A tryptophan on a strand of CheW, the Synechococcus elongatus protein targeted here, lies amid a largely nonpolar patch of strands and loops. A 73-residue helical minibinder is modelled against this patch. All structures and binding outcomes here come from computation, and none from experiment.

Target sequence: MNSSLSFELTNTGAADQTTQSFLKLRLSDTTIAVIPTVEAQEVVMVTHQQLTLMPNMPGTILGLLNHRNRVIWVIDLPQLLGLPMLMLDLRQYAVVVIQVAGQLLGLAIQQIEGLSRLNPSDIQSPVGSVDASLVPFLRGCYLQDQELLLVLDAAAIAHAKSLQPHAI

Starting binder: SKKKRKKYALKLLKIAESIFKQLGMEFDFKKLKAEILAENKSKKDIQDVFKKVLKKFFGDNYKYILKVMVSMV

Folding the sequences together gives this model.
Amino acid sequence: MNSSLSFELTNTGAADQTTQSFLKLRLSDTTIAVIPTVEAQEVVMVTHQQLTLMPNMPGTILGLLNHRNRVIWVIDLPQLLGLPMLMLDLRQYAVVVIQVAGQLLGLAIQQIEGLSRLNPSDIQSPVGSVDASLVPFLRGCYLQDQELLLVLDAAAIAHAKSLQPHAI
Amino acid sequence: SKKKRKKYALKLLKIAESIFKQLGMEFDFKKLKAEILAENKSKKDIQDVFKKVLKKFFGDNYKYILKVMVSMV
């Protein structure tokens, strides 16, 4: 019996909303990431023809998208996280448009897998549970129904050194 | 017209700033802004100023970025 947890929920009425809506993002056959739904401005289905592709960019940058009269960088999120590059075989990408520090950024993924309500208090440290190379890009991880979800850190992703070109 | 040239230059500047900020890049655009607003700059002269900065950071990909920028103004 988690009496201290029950006590907290009872004593914090307006704050007893212990779960938050997260968008589930399939990054590979074995890997699902999540972001808070409030961080996703929209999801756009994008074709290669809609992107201005750039050869010889850092490998995680796919190109530029003109969306709603704004230019948005689109990155290969699986590749940024060191996962298999499956994006080249797709006719269409799902692109999740996020906002970081007032700027939009597009995250290309394999597909959207829906919504899930997660308790942010149950987000655990990713250290020891995932490849060390992932850790800088994660808020943590979350075990739900035997499925390990990678909780993304949107600011860390947007500021990743691998996205920055030469003179930085 | 001179007014049209300045409006064109400032619109390109806004787009360039957004392109850099989205990737977390810090670049001081003050000198660039002064250069693109200098008198007697043609649209091509303005684009050439952006080309120099974009090429420094994006190499030969500067041309795809510049093309997208120009298409939006």

The tryptophan is the target's Trp73, and the binder surrounds it with residues from its first, third and fourth helices. Each variant is built on the current lead, initially the starting binder, and compared with it.

## Variant 1: Phe57→Met and Tyr64→Arg

The binder's Phe57, in the third helix, rests on target Ala167, while its Tyr64, in the fourth, lies against target Met54 and Pro55. If Phe57→Met and Tyr64→Arg are tested together, they should come out far behind the current lead. No reliable bound structure emerges. Two aromatic rings give way to flexible chains, one charged, which may fit these nonpolar partners poorly. Neither is kept.

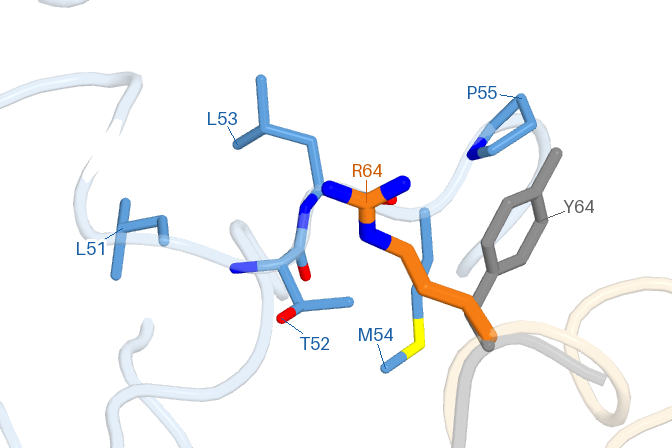
Binder Tyr64→Arg, overlaid on the lead's pose near target Met54 and Pro55, with the old side chain gray, the new one orange and target residues blue. In every panel, a dashed line is a polar contact in that particular model; the text goes by what most predictions agree on, which may be fewer bonds.

## Variant 2: Ile19→Leu and Gln22→Phe

In the binder's first helix, Ile19 contacts target Val71 and Trp73, and Gln22 hydrogen-bonds to the backbone of both. The variant with Ile19→Leu and Gln22→Phe is expected to show much weaker binding than the current lead, and is dropped. Its placement is uncertain. A phenylalanine side chain cannot make glutamine's hydrogen bonds, a plausible cost, though the leucine may contribute too.

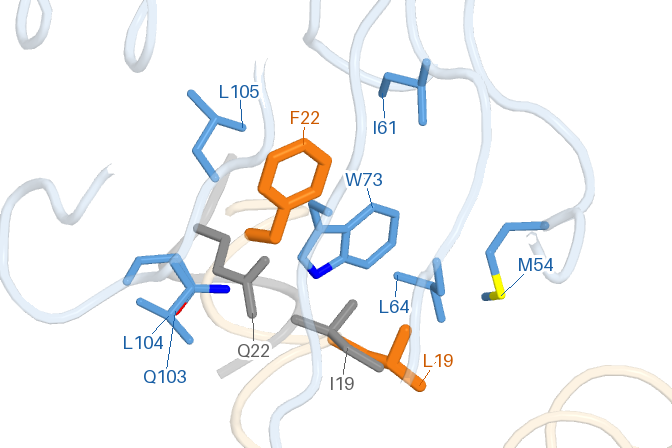
Binder Gln22→Phe and Ile19→Leu near target Trp73, Gln103 and Leu104.

## Variant 3: Phe57→Met and Ile65→Leu

Phe57→Met, at the contact with target Ala167, is now paired with Ile65→Leu in the binder's fourth helix, where isoleucine touches target Met54 and Trp73. This variant is predicted to be a much weaker binder than the current lead, which stays. It has no dependable docked structure. Leucine branches differently from isoleucine and might fit less snugly, but the methionine could equally be responsible.

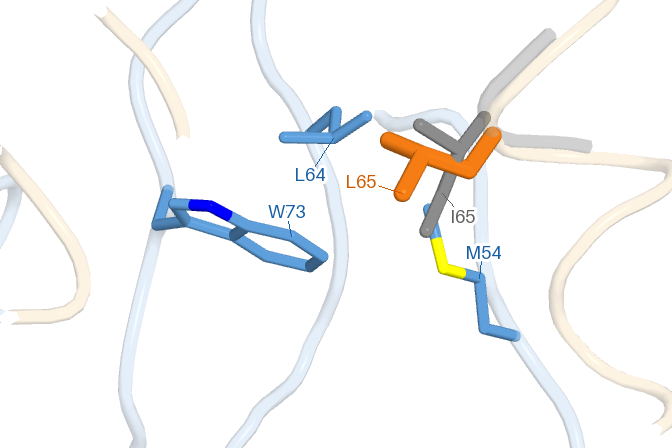
Binder Ile65→Leu, overlaid on the lead's pose beside target Met54, Leu64 and Trp73.

## Variant 4: Leu23→Phe

The binder's Leu23, in the first helix, nestles against target Ile61 and Trp73. If Leu23→Phe is tested, it should fall far behind the current lead, so leucine stays. The model cannot place the variant with confidence. Since nothing else changes, nonpolar character alone seems insufficient here, and the site may need leucine's particular shape.

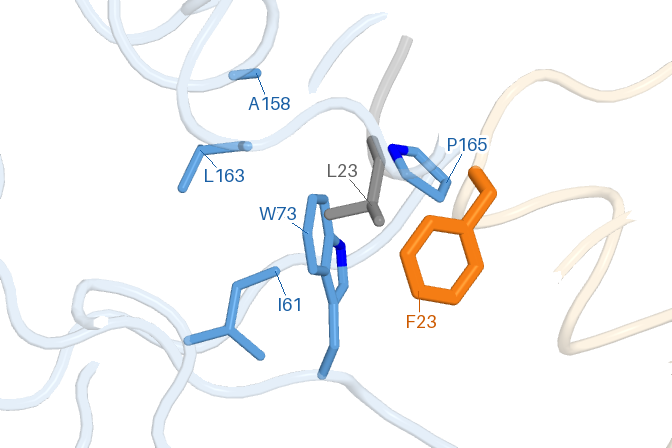
Binder Leu23→Phe among target Ile61, Trp73 and Leu163.

## Variant 5: Ile19→Val and Phe57→Ser

Binder Ile19 leans on target Val71 and Trp73, and binder Phe57 on target Ala167. With Ile19→Val and Phe57→Ser, the variant is predicted to bind far more weakly than the current lead, and is set aside. No clear binding mode appears. Both side chains shrink, which could loosen the interface or the binder's own packing.

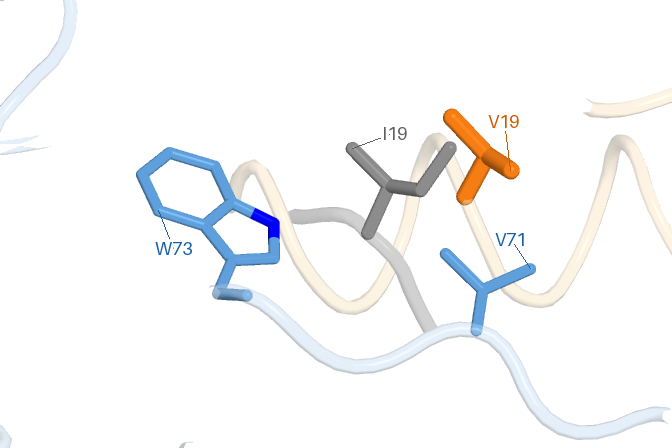
Binder Ile19→Val beside target Val71 and Trp73.

## Variant 6: Glu26→Leu and Tyr64→Thr

The binder's loop residue Glu26 has no lasting target contact, whereas its Tyr64 covers target Met54 and Pro55. The variant with Glu26→Leu and Tyr64→Thr is expected to be a much weaker binder than the current lead and is discarded. Its pose is unresolved. Threonine lacks the flat face that suits stacking on proline, although the loop substitution may also matter.

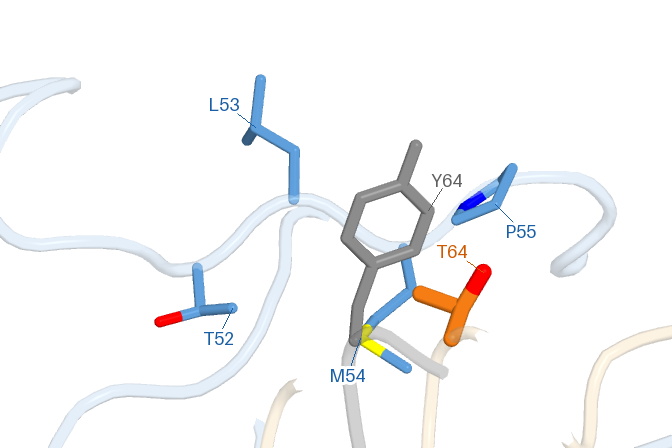
Binder Tyr64→Thr near target Met54 and Pro55.

## Variant 7: Ile15→Lys and Leu23→Tyr

In the binder's first helix, Ile15 only grazes target Val71, and Leu23 meets target Ile61 and Trp73. If Ile15→Lys and Leu23→Tyr are tested, they should trail the current lead by a wide margin, so neither is adopted. The predicted complex is unreliable. Tyrosine may fit as awkwardly as phenylalanine, and lysine adds a charge near a nonpolar surface.

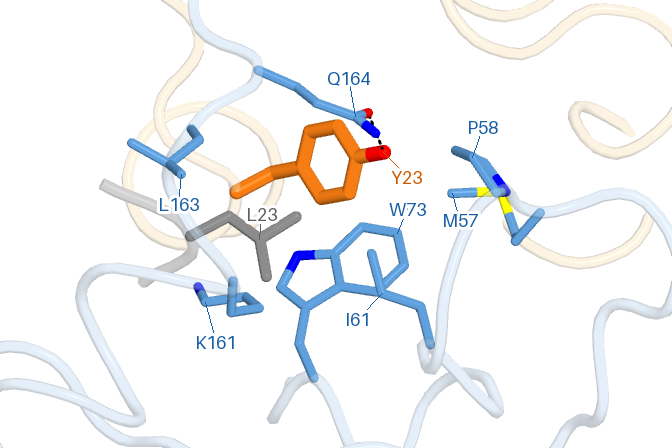
Binder Leu23→Tyr near target Ile61, Trp73 and Leu163.

## Variant 8: Ser18→His

Ser18, in the binder's first helix, hydrogen-bonds to target Gln103. The Ser18→His variant is expected to show much weaker binding than the current lead, and serine remains. Without a trustworthy structure the cause is a guess, but histidine's ring may be too bulky where a small hydroxyl fits.

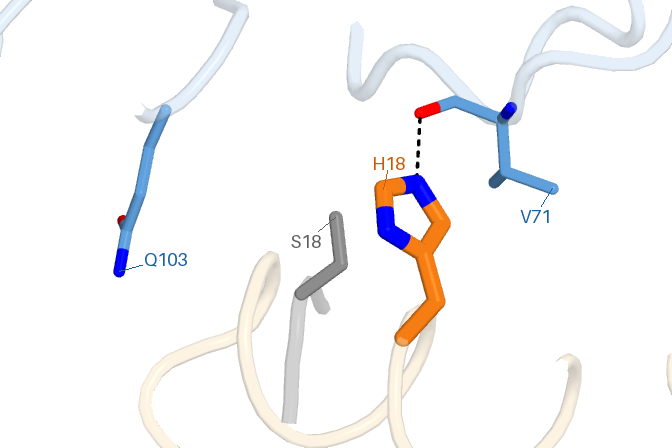
Binder Ser18→His near target Val71 and Gln103.

## Variant 9: Glu26→Tyr

Glu26→Tyr alters the binder loop residue that has no stable partner on the target. The variant is predicted to be a far weaker binder than the current lead and is not kept. It finds no convincing pose, and the contacts do not explain why.

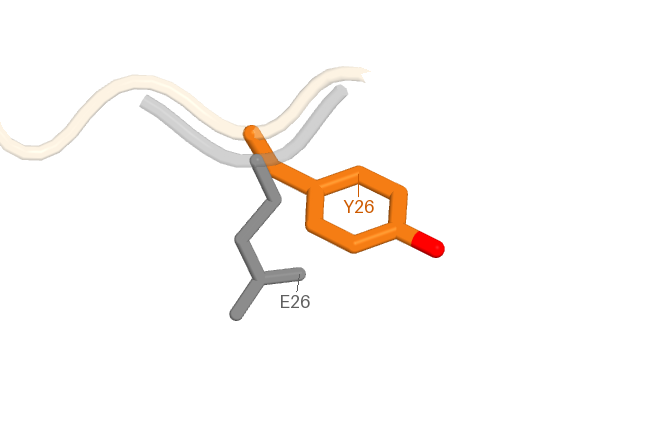
Binder Glu26→Tyr, overlaid on the lead's pose, with no target residue near enough to draw.

## Variant 10: Val68→Phe

The binder's Val68, in the fourth helix, touches target Thr52, Leu64 and Val71. If Val68→Phe is tested, it should come out ahead of the current lead, and it becomes the new lead. The ring keeps those partners and also reaches target Leu65 and Asn66, probably covering strand surface that valine leaves open. Elsewhere, binder Leu23 gains a backbone hydrogen bond to target Gln164, and binder Ile19 slips off target Val71.

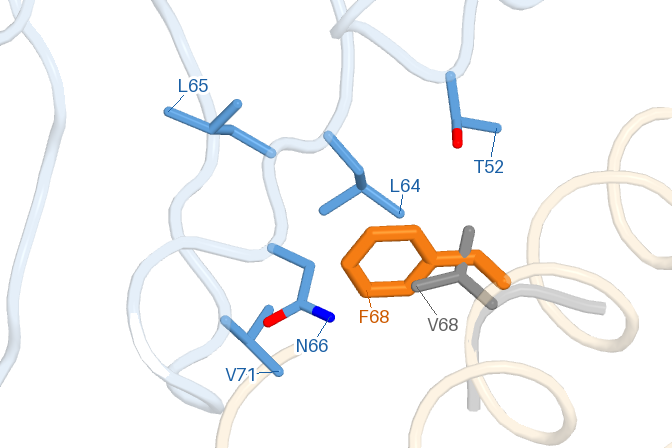
Binder Val68→Phe against target Thr52, Leu64, Leu65, Asn66 and Val71.

## Variant 11: Phe68→Thr

Phe68→Thr replaces the binder ring that spans target Thr52, Leu64, Leu65, Asn66 and Val71. This variant is predicted to show weaker binding than the current lead, so phenylalanine stays. Threonine hydrogen-bonds to target Thr52 and touches Leu64 but loses the other partners. The new bond, and some packing gained elsewhere on target Val71 and Ala167, apparently cannot replace the ring's broad coverage.

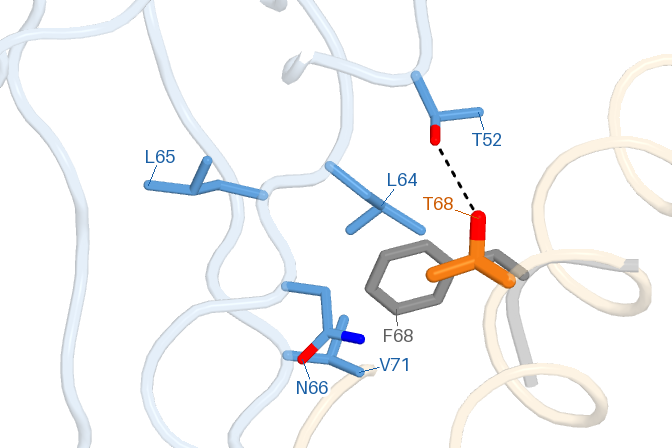
Binder Phe68→Thr near target Thr52, Leu64 and Val71.

## Variant 12: Phe57→Tyr and Gly59→Glu

In the current lead, binder Phe57 just brushes target Pro165, and binder Gly59, in a loop, just brushes target Ile168. The variant with Phe57→Tyr and Gly59→Glu is predicted to be a stronger binder and takes over as lead. Tyrosine's contact remains marginal, glutamate settles against target Ala167, and binder Leu23 loses its bond to target Gln164. The added packing may help, but neither substitution is tested alone, so the credit stays shared.

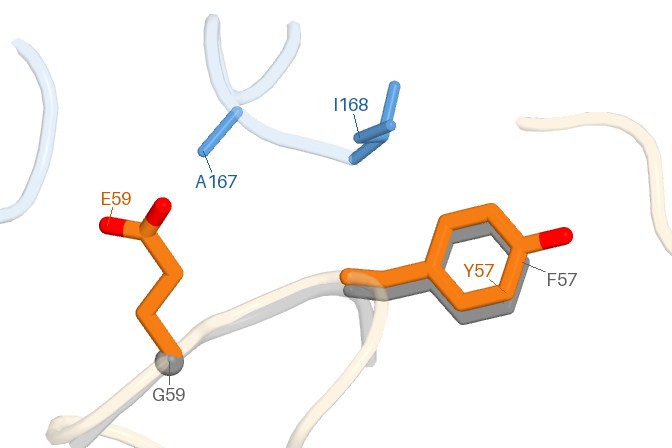
Binder Phe57→Tyr and Gly59→Glu near target Ala167 and Ile168.

## Variant 13: Leu23→Gln and Tyr57→Gln

Binder Leu23 rests on target Trp73, while binder Tyr57 skims target Pro165. If Leu23→Gln and Tyr57→Gln are tested, they should land far behind the current lead, which stands. The binder's Gln23 still meets the tryptophan, and its Gln57 has no consistent partner. Binder Gln22 gains packing on target Gln103 but loses its bond to the Trp73 backbone, and binder Ile65 leaves Trp73 too. Together, the polar substitutions seem to unsettle the cluster around the tryptophan.

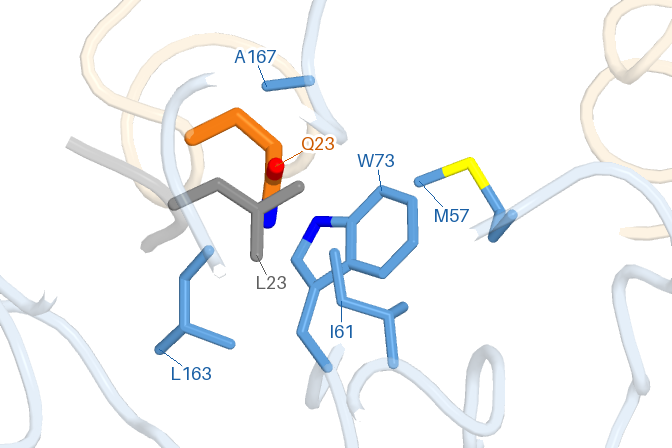
Binder Leu23→Gln near target Met57, Ile61 and Trp73.

## Variant 14: Tyr64→Leu and Phe68→Thr

The binder's Tyr64 lies on target Met54 and Pro55, and its Phe68 spreads over target Leu64 and its neighbours. With Tyr64→Leu and Phe68→Thr, the variant is expected to bind much more weakly than the current lead, and is rejected. No credible pose is found. The threonine alone had a milder effect on the previous lead, suggesting that losing the tyrosine ring adds to the cost.

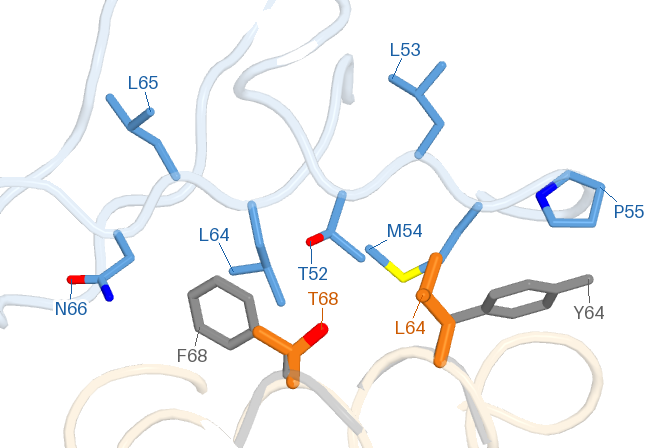
Binder Phe68→Thr and Tyr64→Leu, overlaid on the lead's pose near target Thr52, Met54, Pro55 and Leu64.

## Variant 15: Met25→Arg and Asp60→Ala

The binder's loop residue Met25 sits on target Pro165, and its Asp60, in the fourth helix, hardly reaches target Asn56. The variant with Met25→Arg and Asp60→Ala is expected to be a far weaker binder than the current lead and is dropped. Arginine lies along target Gln164, Pro165 and His166, hydrogen-bonding to the last, and alanine touches target Asn56. However, binder Ile65 loses target Trp73 and binder Met72 loses target Arg70, so peripheral gains may come at the expense of more important packing.

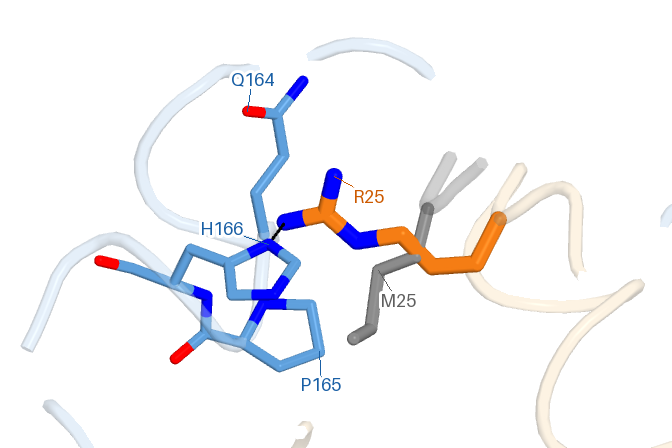
Binder Met25→Arg beside target Gln164, Pro165 and His166.

## Variant 16: Leu23→Pro and Met72→Val

Binder Leu23 contacts target Trp73, and binder Met72, ending the fourth helix, stretches across target Asn66, Asn69, Arg70 and Val71. If Leu23→Pro and Met72→Val are tested, they should finish far behind the current lead, so neither is retained. Proline sits instead by target Ala158, His159 and Gln164, and valine reaches only target Asn66. Binder Gln22 loses its bonds to the target's Val71 and Trp73 backbone. Proline may distort the helix, while valine seems too short.

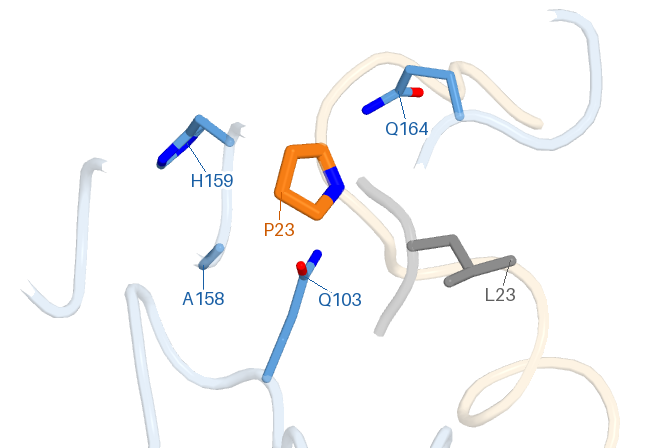
Binder Leu23→Pro near target Ala158, His159 and Gln164, with the old binder overlaid on the new pose.

## Variant 17: Gly24→Asn and Met72→Asp

The binder's loop residue Gly24 makes glancing contact with target Gln164, while its Met72 covers target Asn66 and Asn69 through Val71. The variant with Gly24→Asn and Met72→Asp is predicted to show much weaker binding than the current lead, which is kept. Asparagine hydrogen-bonds to target His159 and the Ala158 backbone, and aspartate to target Asn66, its only remaining partner. These bonds probably cannot offset methionine's lost reach, though replacing a flexible glycine could also strain the loop.

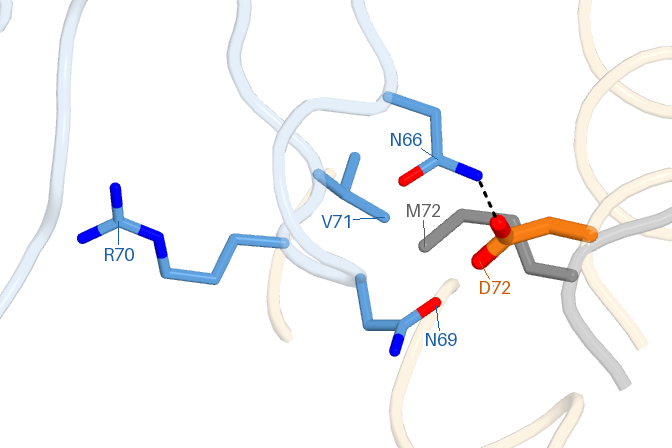
Binder Met72→Asp near target Asn66, Asn69, Arg70 and Val71.

## What the target asks of a binder

The best design is variant 12, carrying Val68→Phe, Phe57→Tyr and Gly59→Glu. Its interface is modelled with confidence, and it is predicted to bind far better than the starting binder.

Final binder: SKKKRKKYALKLLKIAESIFKQLGMEFDFKKLKAEILAENKSKKDIQDVFKKVLKKYFEDNYKYILKFMVSMV

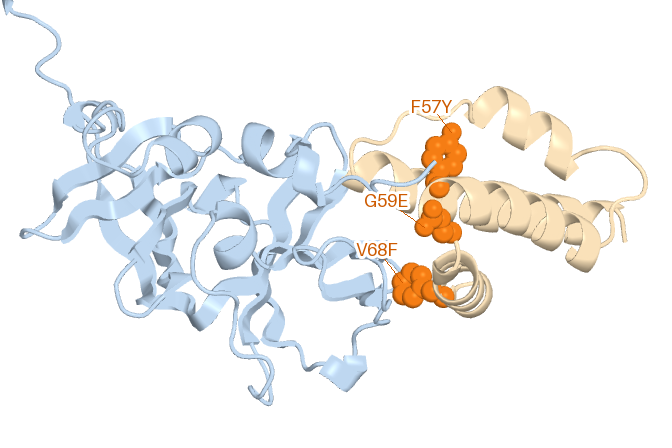
The final complex, with the target pale blue, the binder pale orange and side chains that differ from the start as orange spheres.

The predictions favor enclosing target Trp73 with the binder's nonpolar Ile19, Leu23, Phe58 and Ile65, while binder Gln22 hydrogen-bonds to the backbone of target Val71, Trp73 and Leu104. Along the binder's fourth helix, they favor an aromatic ring at position 64 against target Met54 and Pro55, another at 68 over target Leu64 and its neighbours, and a long, flexible methionine at 72. The evidence is clearest for position 68, since the others changed only in pairs. At the edge, binder Tyr57 and Glu59 are favored together.

The predictions argue against a ring at binder position 23, histidine at 18 and tyrosine at 26, each unfavorable on its own. They also discourage trading broad packing or the backbone bonds of binder Gln22 for new polar contacts at the rim.